The target is L-fucose mutarotase from Cytophagales.

Target sequence: MQAFLLICDLKDEPEAIQAYVECHKTVAPEILESIRVAGVIRMSIYRWRNRLSMILEAEDDFSFEKKAKLDNANPKVQEWEAFLGQFKTNLPGTPANWRWALCEKIFEFKV

Starting minibinder sequence: NYLSSLSEPFFTKPQMLLLAKLMLKMAVREVRKSPKKVARAKALAEKYRKLIEAAKDDKEADVDLMEFYYRLRALVDSKKD

All structures and binding effects described here are computed, and none has been measured.

## Mutant 1: P9E, D64Y, Y69F

In the starting binder, loop residue P9 grazes target K76, while D64 and Y69 in helix 3 have no lasting contact with the target. Together the swaps are predicted to stabilize the complex, and this mutant becomes the parent, the design on which further swaps are made.

The binder shifts, setting F69 against target A82, F83 and Q86, and binder L65 and M66 against target F83. E9 brushes target P29, and Y64 stays unengaged. Binder F10 loses target I31 and E79, and binder K25 loses its salt bridge to target E15. The added helix 3 packing probably outweighs these losses, though no single swap can be credited.

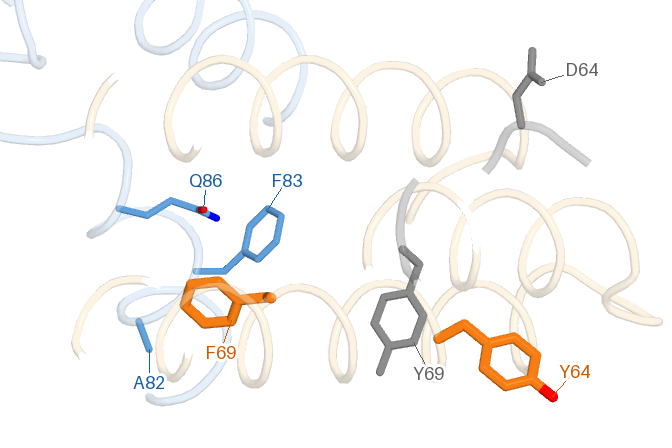
Y69F and D64Y with the old binder laid onto the new pose, showing old side chains in gray, new ones in orange and target A82, F83 and Q86 in blue. These views use one predicted model apiece and draw its polar contacts as dashes; a bond that most other predictions lack is treated as absent in the text.

## Mutant 2: L22Q

Binder L22, in helix 1, lies against target E15, Q18 and A19. With glutamine here, the modelled interaction gets much weaker. Q22 still touches target E15 and hydrogen bonds to Q18, but loses A19. The polar amide seems a poor replacement for leucine's nonpolar fit against this target helix.

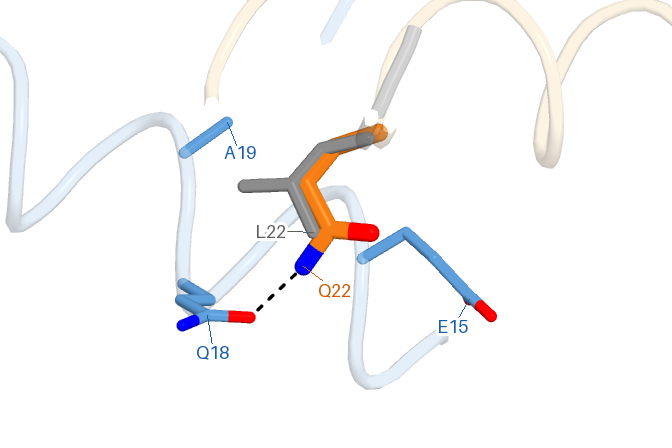
L22Q beside target E15, Q18 and A19.

## Mutant 3: L3E, Q15H, L65Y

Binder Q15 in helix 1 hydrogen bonds to target E22 and T26, L65 in helix 3 rests on target F83, and loop residue L3 has no regular partner. The combination is computed to be strongly unfavorable. The binder cannot be placed reliably, so disrupted hydrogen bonds or crowding by the tyrosine are only possibilities.

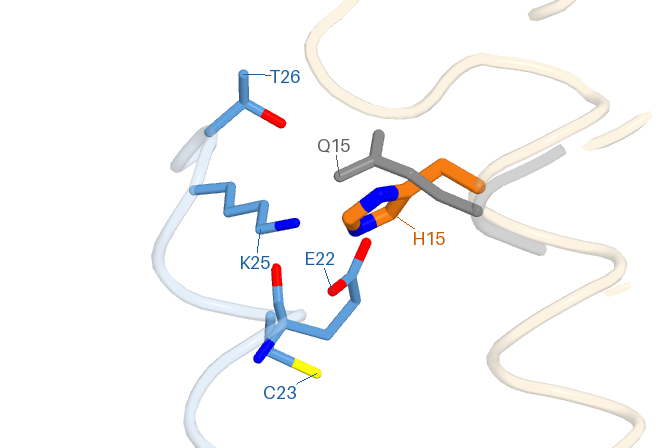
Q15H near target E22, C23, K25 and T26.

## Mutant 4: S7G, L19I

The binder's loop residue S7 skims target P29, and its L19 in helix 1 sits against target A19, E22 and C23. This pair is predicted to be highly deleterious. The pose moves, G7 leaves the target, and I19 trades target A19 for F83. Isoleucine branches close to the backbone and may seat the helix differently, but the two swaps are not separated here.

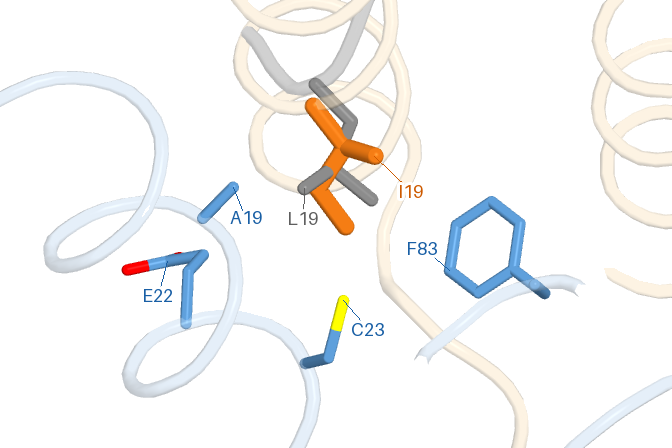
L19I among target A19, E22, C23 and F83.

## Mutant 5: R73F

R73, in binder helix 3, makes no consistent contact with the target. Swapping it for phenylalanine is predicted to destabilize the complex severely. No dependable bound arrangement emerges, and the parent's contacts do not explain why.

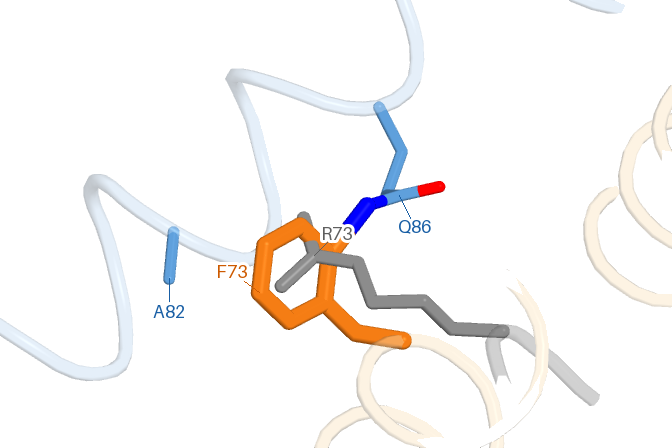
R73F with target A82 and Q86.

## Mutant 6: Y2H, M23W

Binder M23 in helix 1 nestles against target F83, Q86 and F87, whereas loop residue Y2 has no settled target contact. The modelled interaction becomes far weaker with these swaps, and the binder's position is left uncertain. A rigid indole may be too large for a site that takes a flexible methionine, although Y2H could contribute.

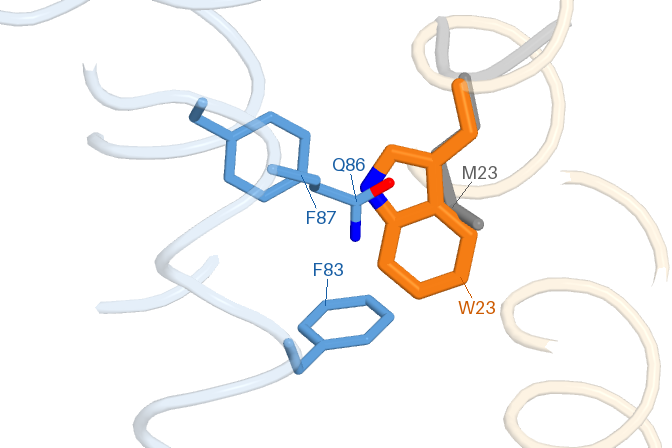
M23W laid onto the parent's pose, with target F83, Q86 and F87.

## Mutant 7: M23Y, K25N, Y70R

In the parent, M23 meets target F83, Q86 and F87, K25 leans on target E15, and Y70 in helix 3 just reaches target E79 and A82. The three swaps are computed to be very unfavorable. With no trustworthy pose, the cause is unclear, but the result again fits the idea that position 23 has little room for an aromatic ring.

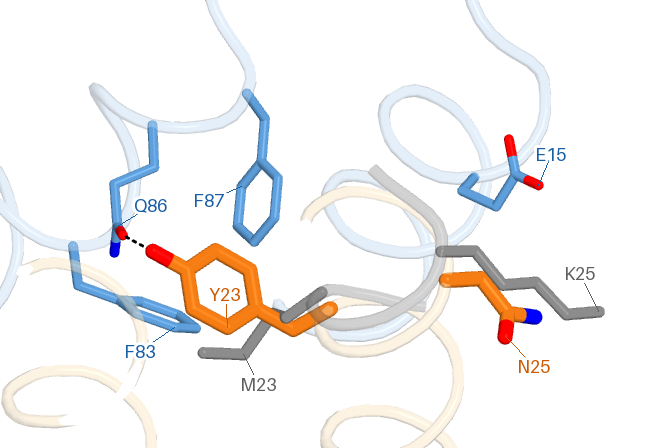
M23Y and K25N with target E15, F83, Q86 and F87.

## Mutant 8: Y2N, S7G

Both swaps fall in the binder's N-terminal loop, where Y2 is unengaged and S7 lightly touches target P29. They are predicted to be beneficial, and both carry forward into the new parent.

N2 gains no partner and G7 still only grazes target P29, so contacts do not account for the gain. That glycine is accepted here suggests L19I was the main problem in mutant 4.

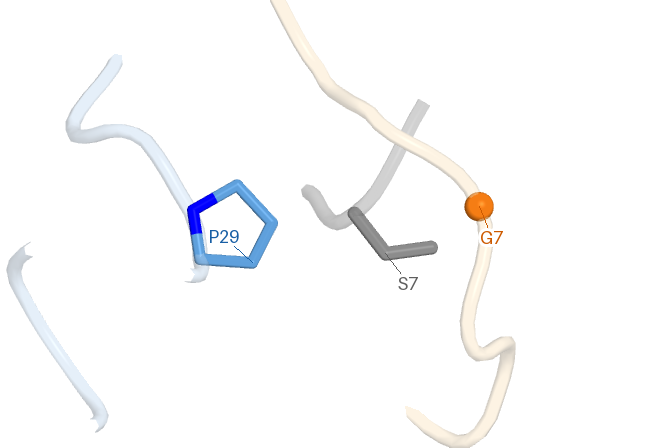
S7G next to target P29.

## Mutant 9: F11I, Q15A, Y70F

Binder loop residue F11 presses on target C23 and W80, Q15 hydrogen bonds to target E22 and T26, and Y70 brushes target E79 and A82. The modelled interaction gets weaker, and the parent is kept.

I11 touches target T26 in place of C23 and W80, A15 meets target E22 without hydrogen bonding, and F70 rests on target E79. Binder D62 gains a salt bridge to target K76, while binder L19 loses its contact with target F83. The lost aromatic packing and hydrogen bonds likely cost more than the new contacts return.

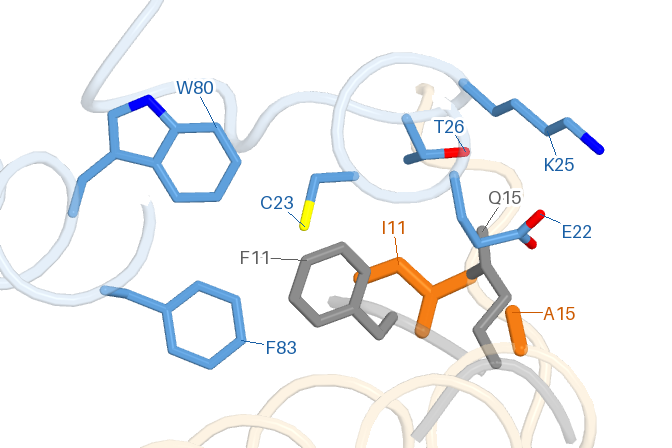
F11I and Q15A with target E22, C23, K25, T26, W80 and F83.

## Mutant 10: E8Y

Binder loop residue E8 makes glancing contact with target E30. Tyrosine is predicted to be neutral here and is not adopted. Y8 has a backbone hydrogen bond to target K76, but the ring apparently finds no surface to settle against.

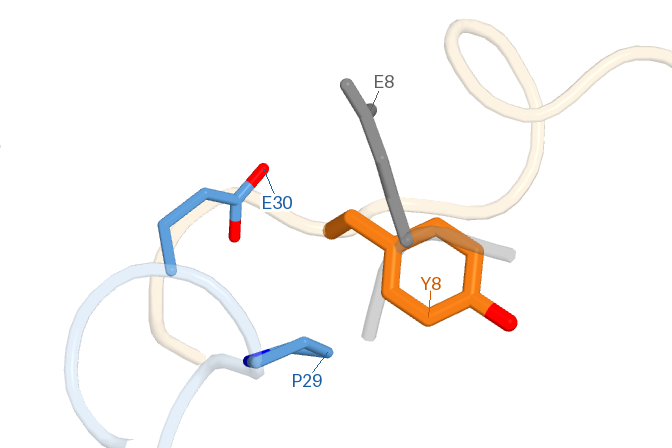
E8Y near target P29 and E30.

## Mutant 11: F69Y

Binder F69 lies on target A82, F83 and Q86, and this swap restores the starting tyrosine. The modelled interaction is essentially unchanged, so the parent keeps F69.

Y69 retains the same packing and adds a hydrogen bond to the backbone of target A82. Either ring seems to serve, which argues against crediting Y69F alone for the gain in mutant 1.

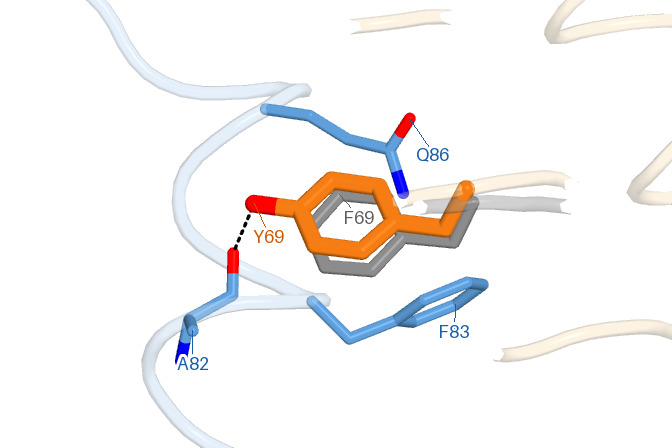
F69Y against target A82, F83 and Q86.

## Mutant 12: T12I

T12 sits in the binder loop before helix 1, without a persistent target contact. The swap is computed to be favorable, and this mutant becomes the parent.

I12 does not engage the target either, so direct contacts offer no explanation. It may help shape the loop that presents binder F10 and F11.

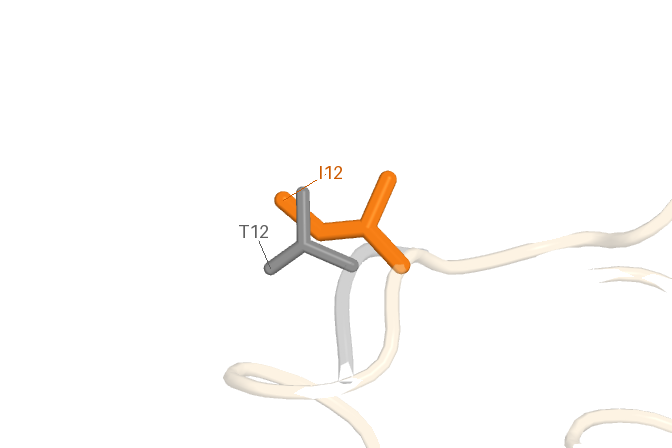
T12I, with no target residue close enough to draw.

## Mutant 13: F11V, L19V, M23Y

These three binder residues converge on target F83. F11 also touches target C23 and W80, L19 reaches target A19, E22 and C23, and M23 meets target Q86 and F87. The swaps are predicted to destabilize the complex greatly, and no reliable placement is found. Shrinking two side chains while enlarging the third plausibly breaks up this hydrophobic cluster.

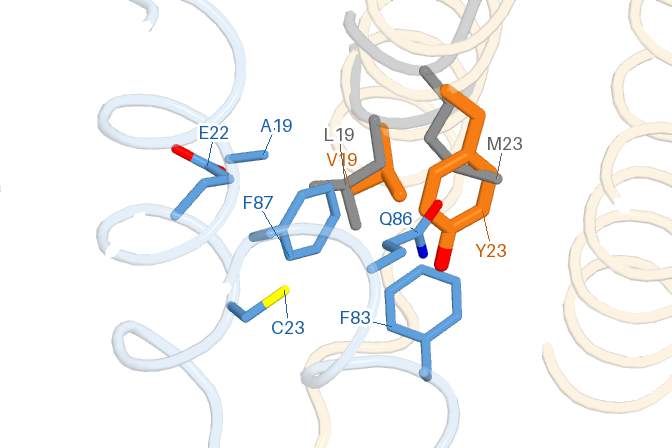
M23Y and L19V laid onto the parent's pose, with target A19, E22, C23, F83, Q86 and F87.

## Mutant 14: L22Y

Binder L22 covers target E15, Q18 and A19. Tyrosine in its place is predicted to be strongly deleterious, leaving the binding mode unresolved. The ring is probably too bulky to fit between the helices. Taken with L22Q, this suggests the site favors a nonpolar side chain of moderate size.

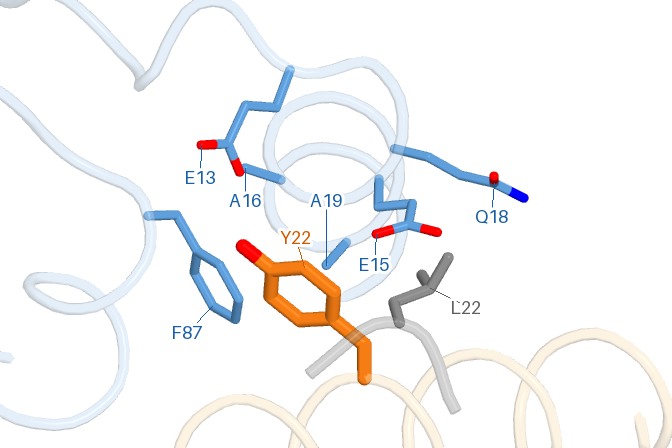
L22Y with target E13, E15, A16, Q18, A19 and F87.

## Mutant 15: L3Y, M26K

Binder M26 in helix 1 tucks against target E15, A16 and F87, while L3 has no stable contact. This pair is computed to be highly unfavorable.

Y3 remains unengaged. K26 hydrogen bonds to the backbone of target Q86, but gives up methionine's packing and brings a positive charge close to target K11. Both effects likely count against it.

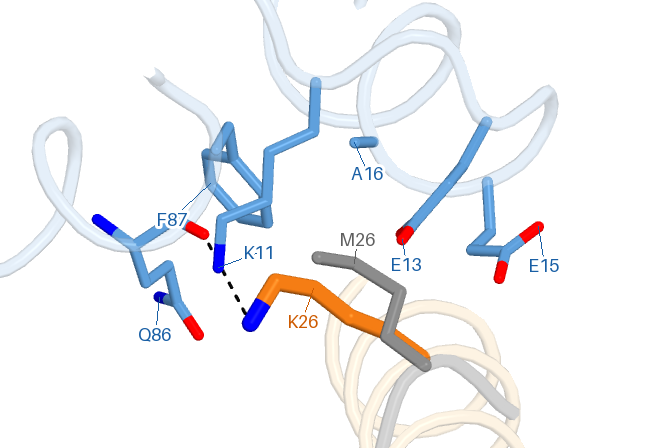
M26K with target K11, E13, E15, A16, Q86 and F87.

## Mutant 16: L3Y

Here the swap at binder L3, which has no regular target partner, is made alone. Its predicted effect is neutral, and the parent stays. Y3 also makes no lasting contact, and the result points to M26K as the source of the loss in mutant 15.

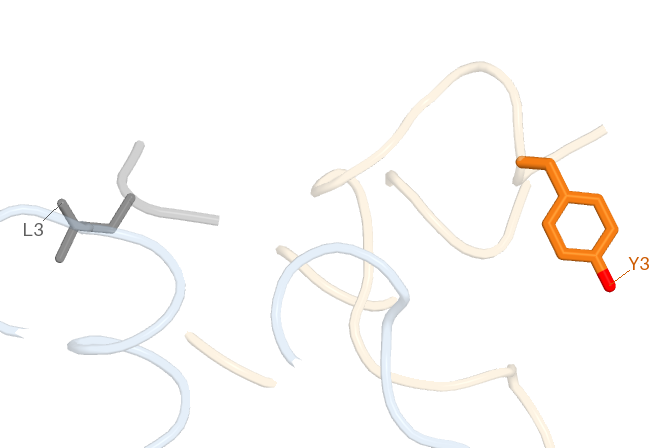
L3Y with the old binder laid onto the new pose and no target residue near enough to draw.

## Mutant 17: Q15S, M26S

Binder Q15 lies against target E22 and hydrogen bonds to its backbone, and M26 contacts target E15, A16 and F87. With serine at both positions, the modelled interaction gets much weaker.

S15 still touches and hydrogen bonds to target E22, while S26 exchanges methionine's packing for a hydrogen bond to target E13. Binder R29 gains packing with target E13, and binder E30 forms a salt bridge to target K11. These additions seem unable to replace the nonpolar contact at position 26, though Q15S may share the cost.

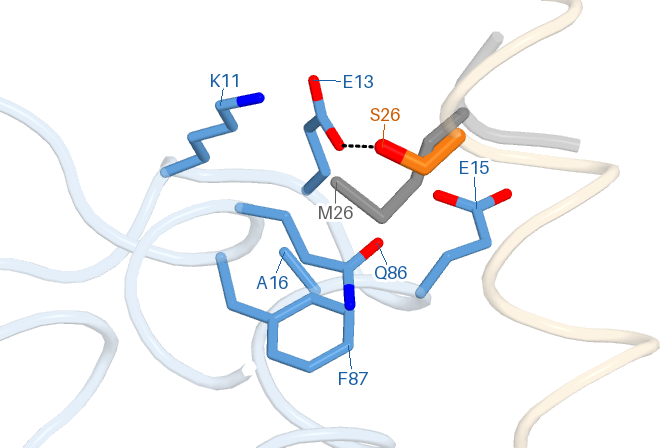
M26S with target K11, E13, E15, A16, Q86 and F87.

## Final design

Mutant 12 ranks highest, with a modelled interaction far stronger than that of the start. It carries Y2N, S7G, P9E, T12I, D64Y and Y69F.

Final sequence: NNLSSLGEEFFIKPQMLLLAKLMLKMAVREVRKSPKKVARAKALAEKYRKLIEAAKDDKEADVYLMEFFYRLRALVDSKKD

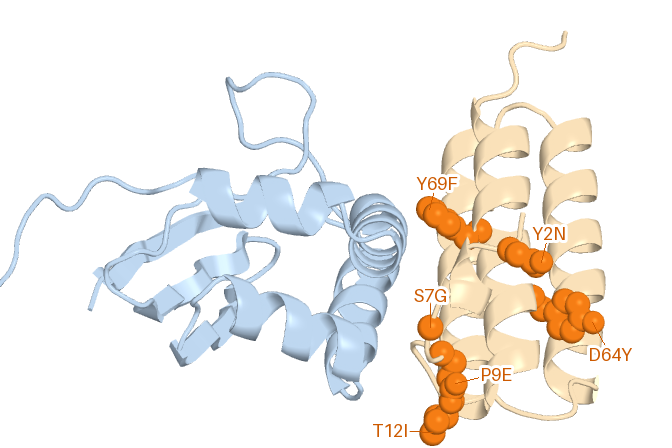
The final complex, with the target in pale blue, the binder in pale orange and side chains that differ from the start as orange spheres.

## What the target favors

The predictions favor a nonpolar face on binder helix 1, with leucines at 19 and 22 against the target helix around A19, and flexible methionines at 23 and 26 reaching target F87. In the binder loop, aromatic F10 and F11 meet target W80. Helix 3 adds L65, M66 and either phenylalanine or tyrosine at 69 around target F83. At the polar edge, binder Q15 hydrogen bonds to target E22, and binder R29 pairs with target E13 and E15.

The predictions argue against polar or bulky residues at binder position 22, lysine at 26, and phenylalanine in place of R73. Evidence from combined swaps also cautions against aromatic rings at 23, serine at 26, and isoleucine or valine at 11 and 19. In these models, new hydrogen bonds and salt bridges do not make up for lost hydrophobic packing.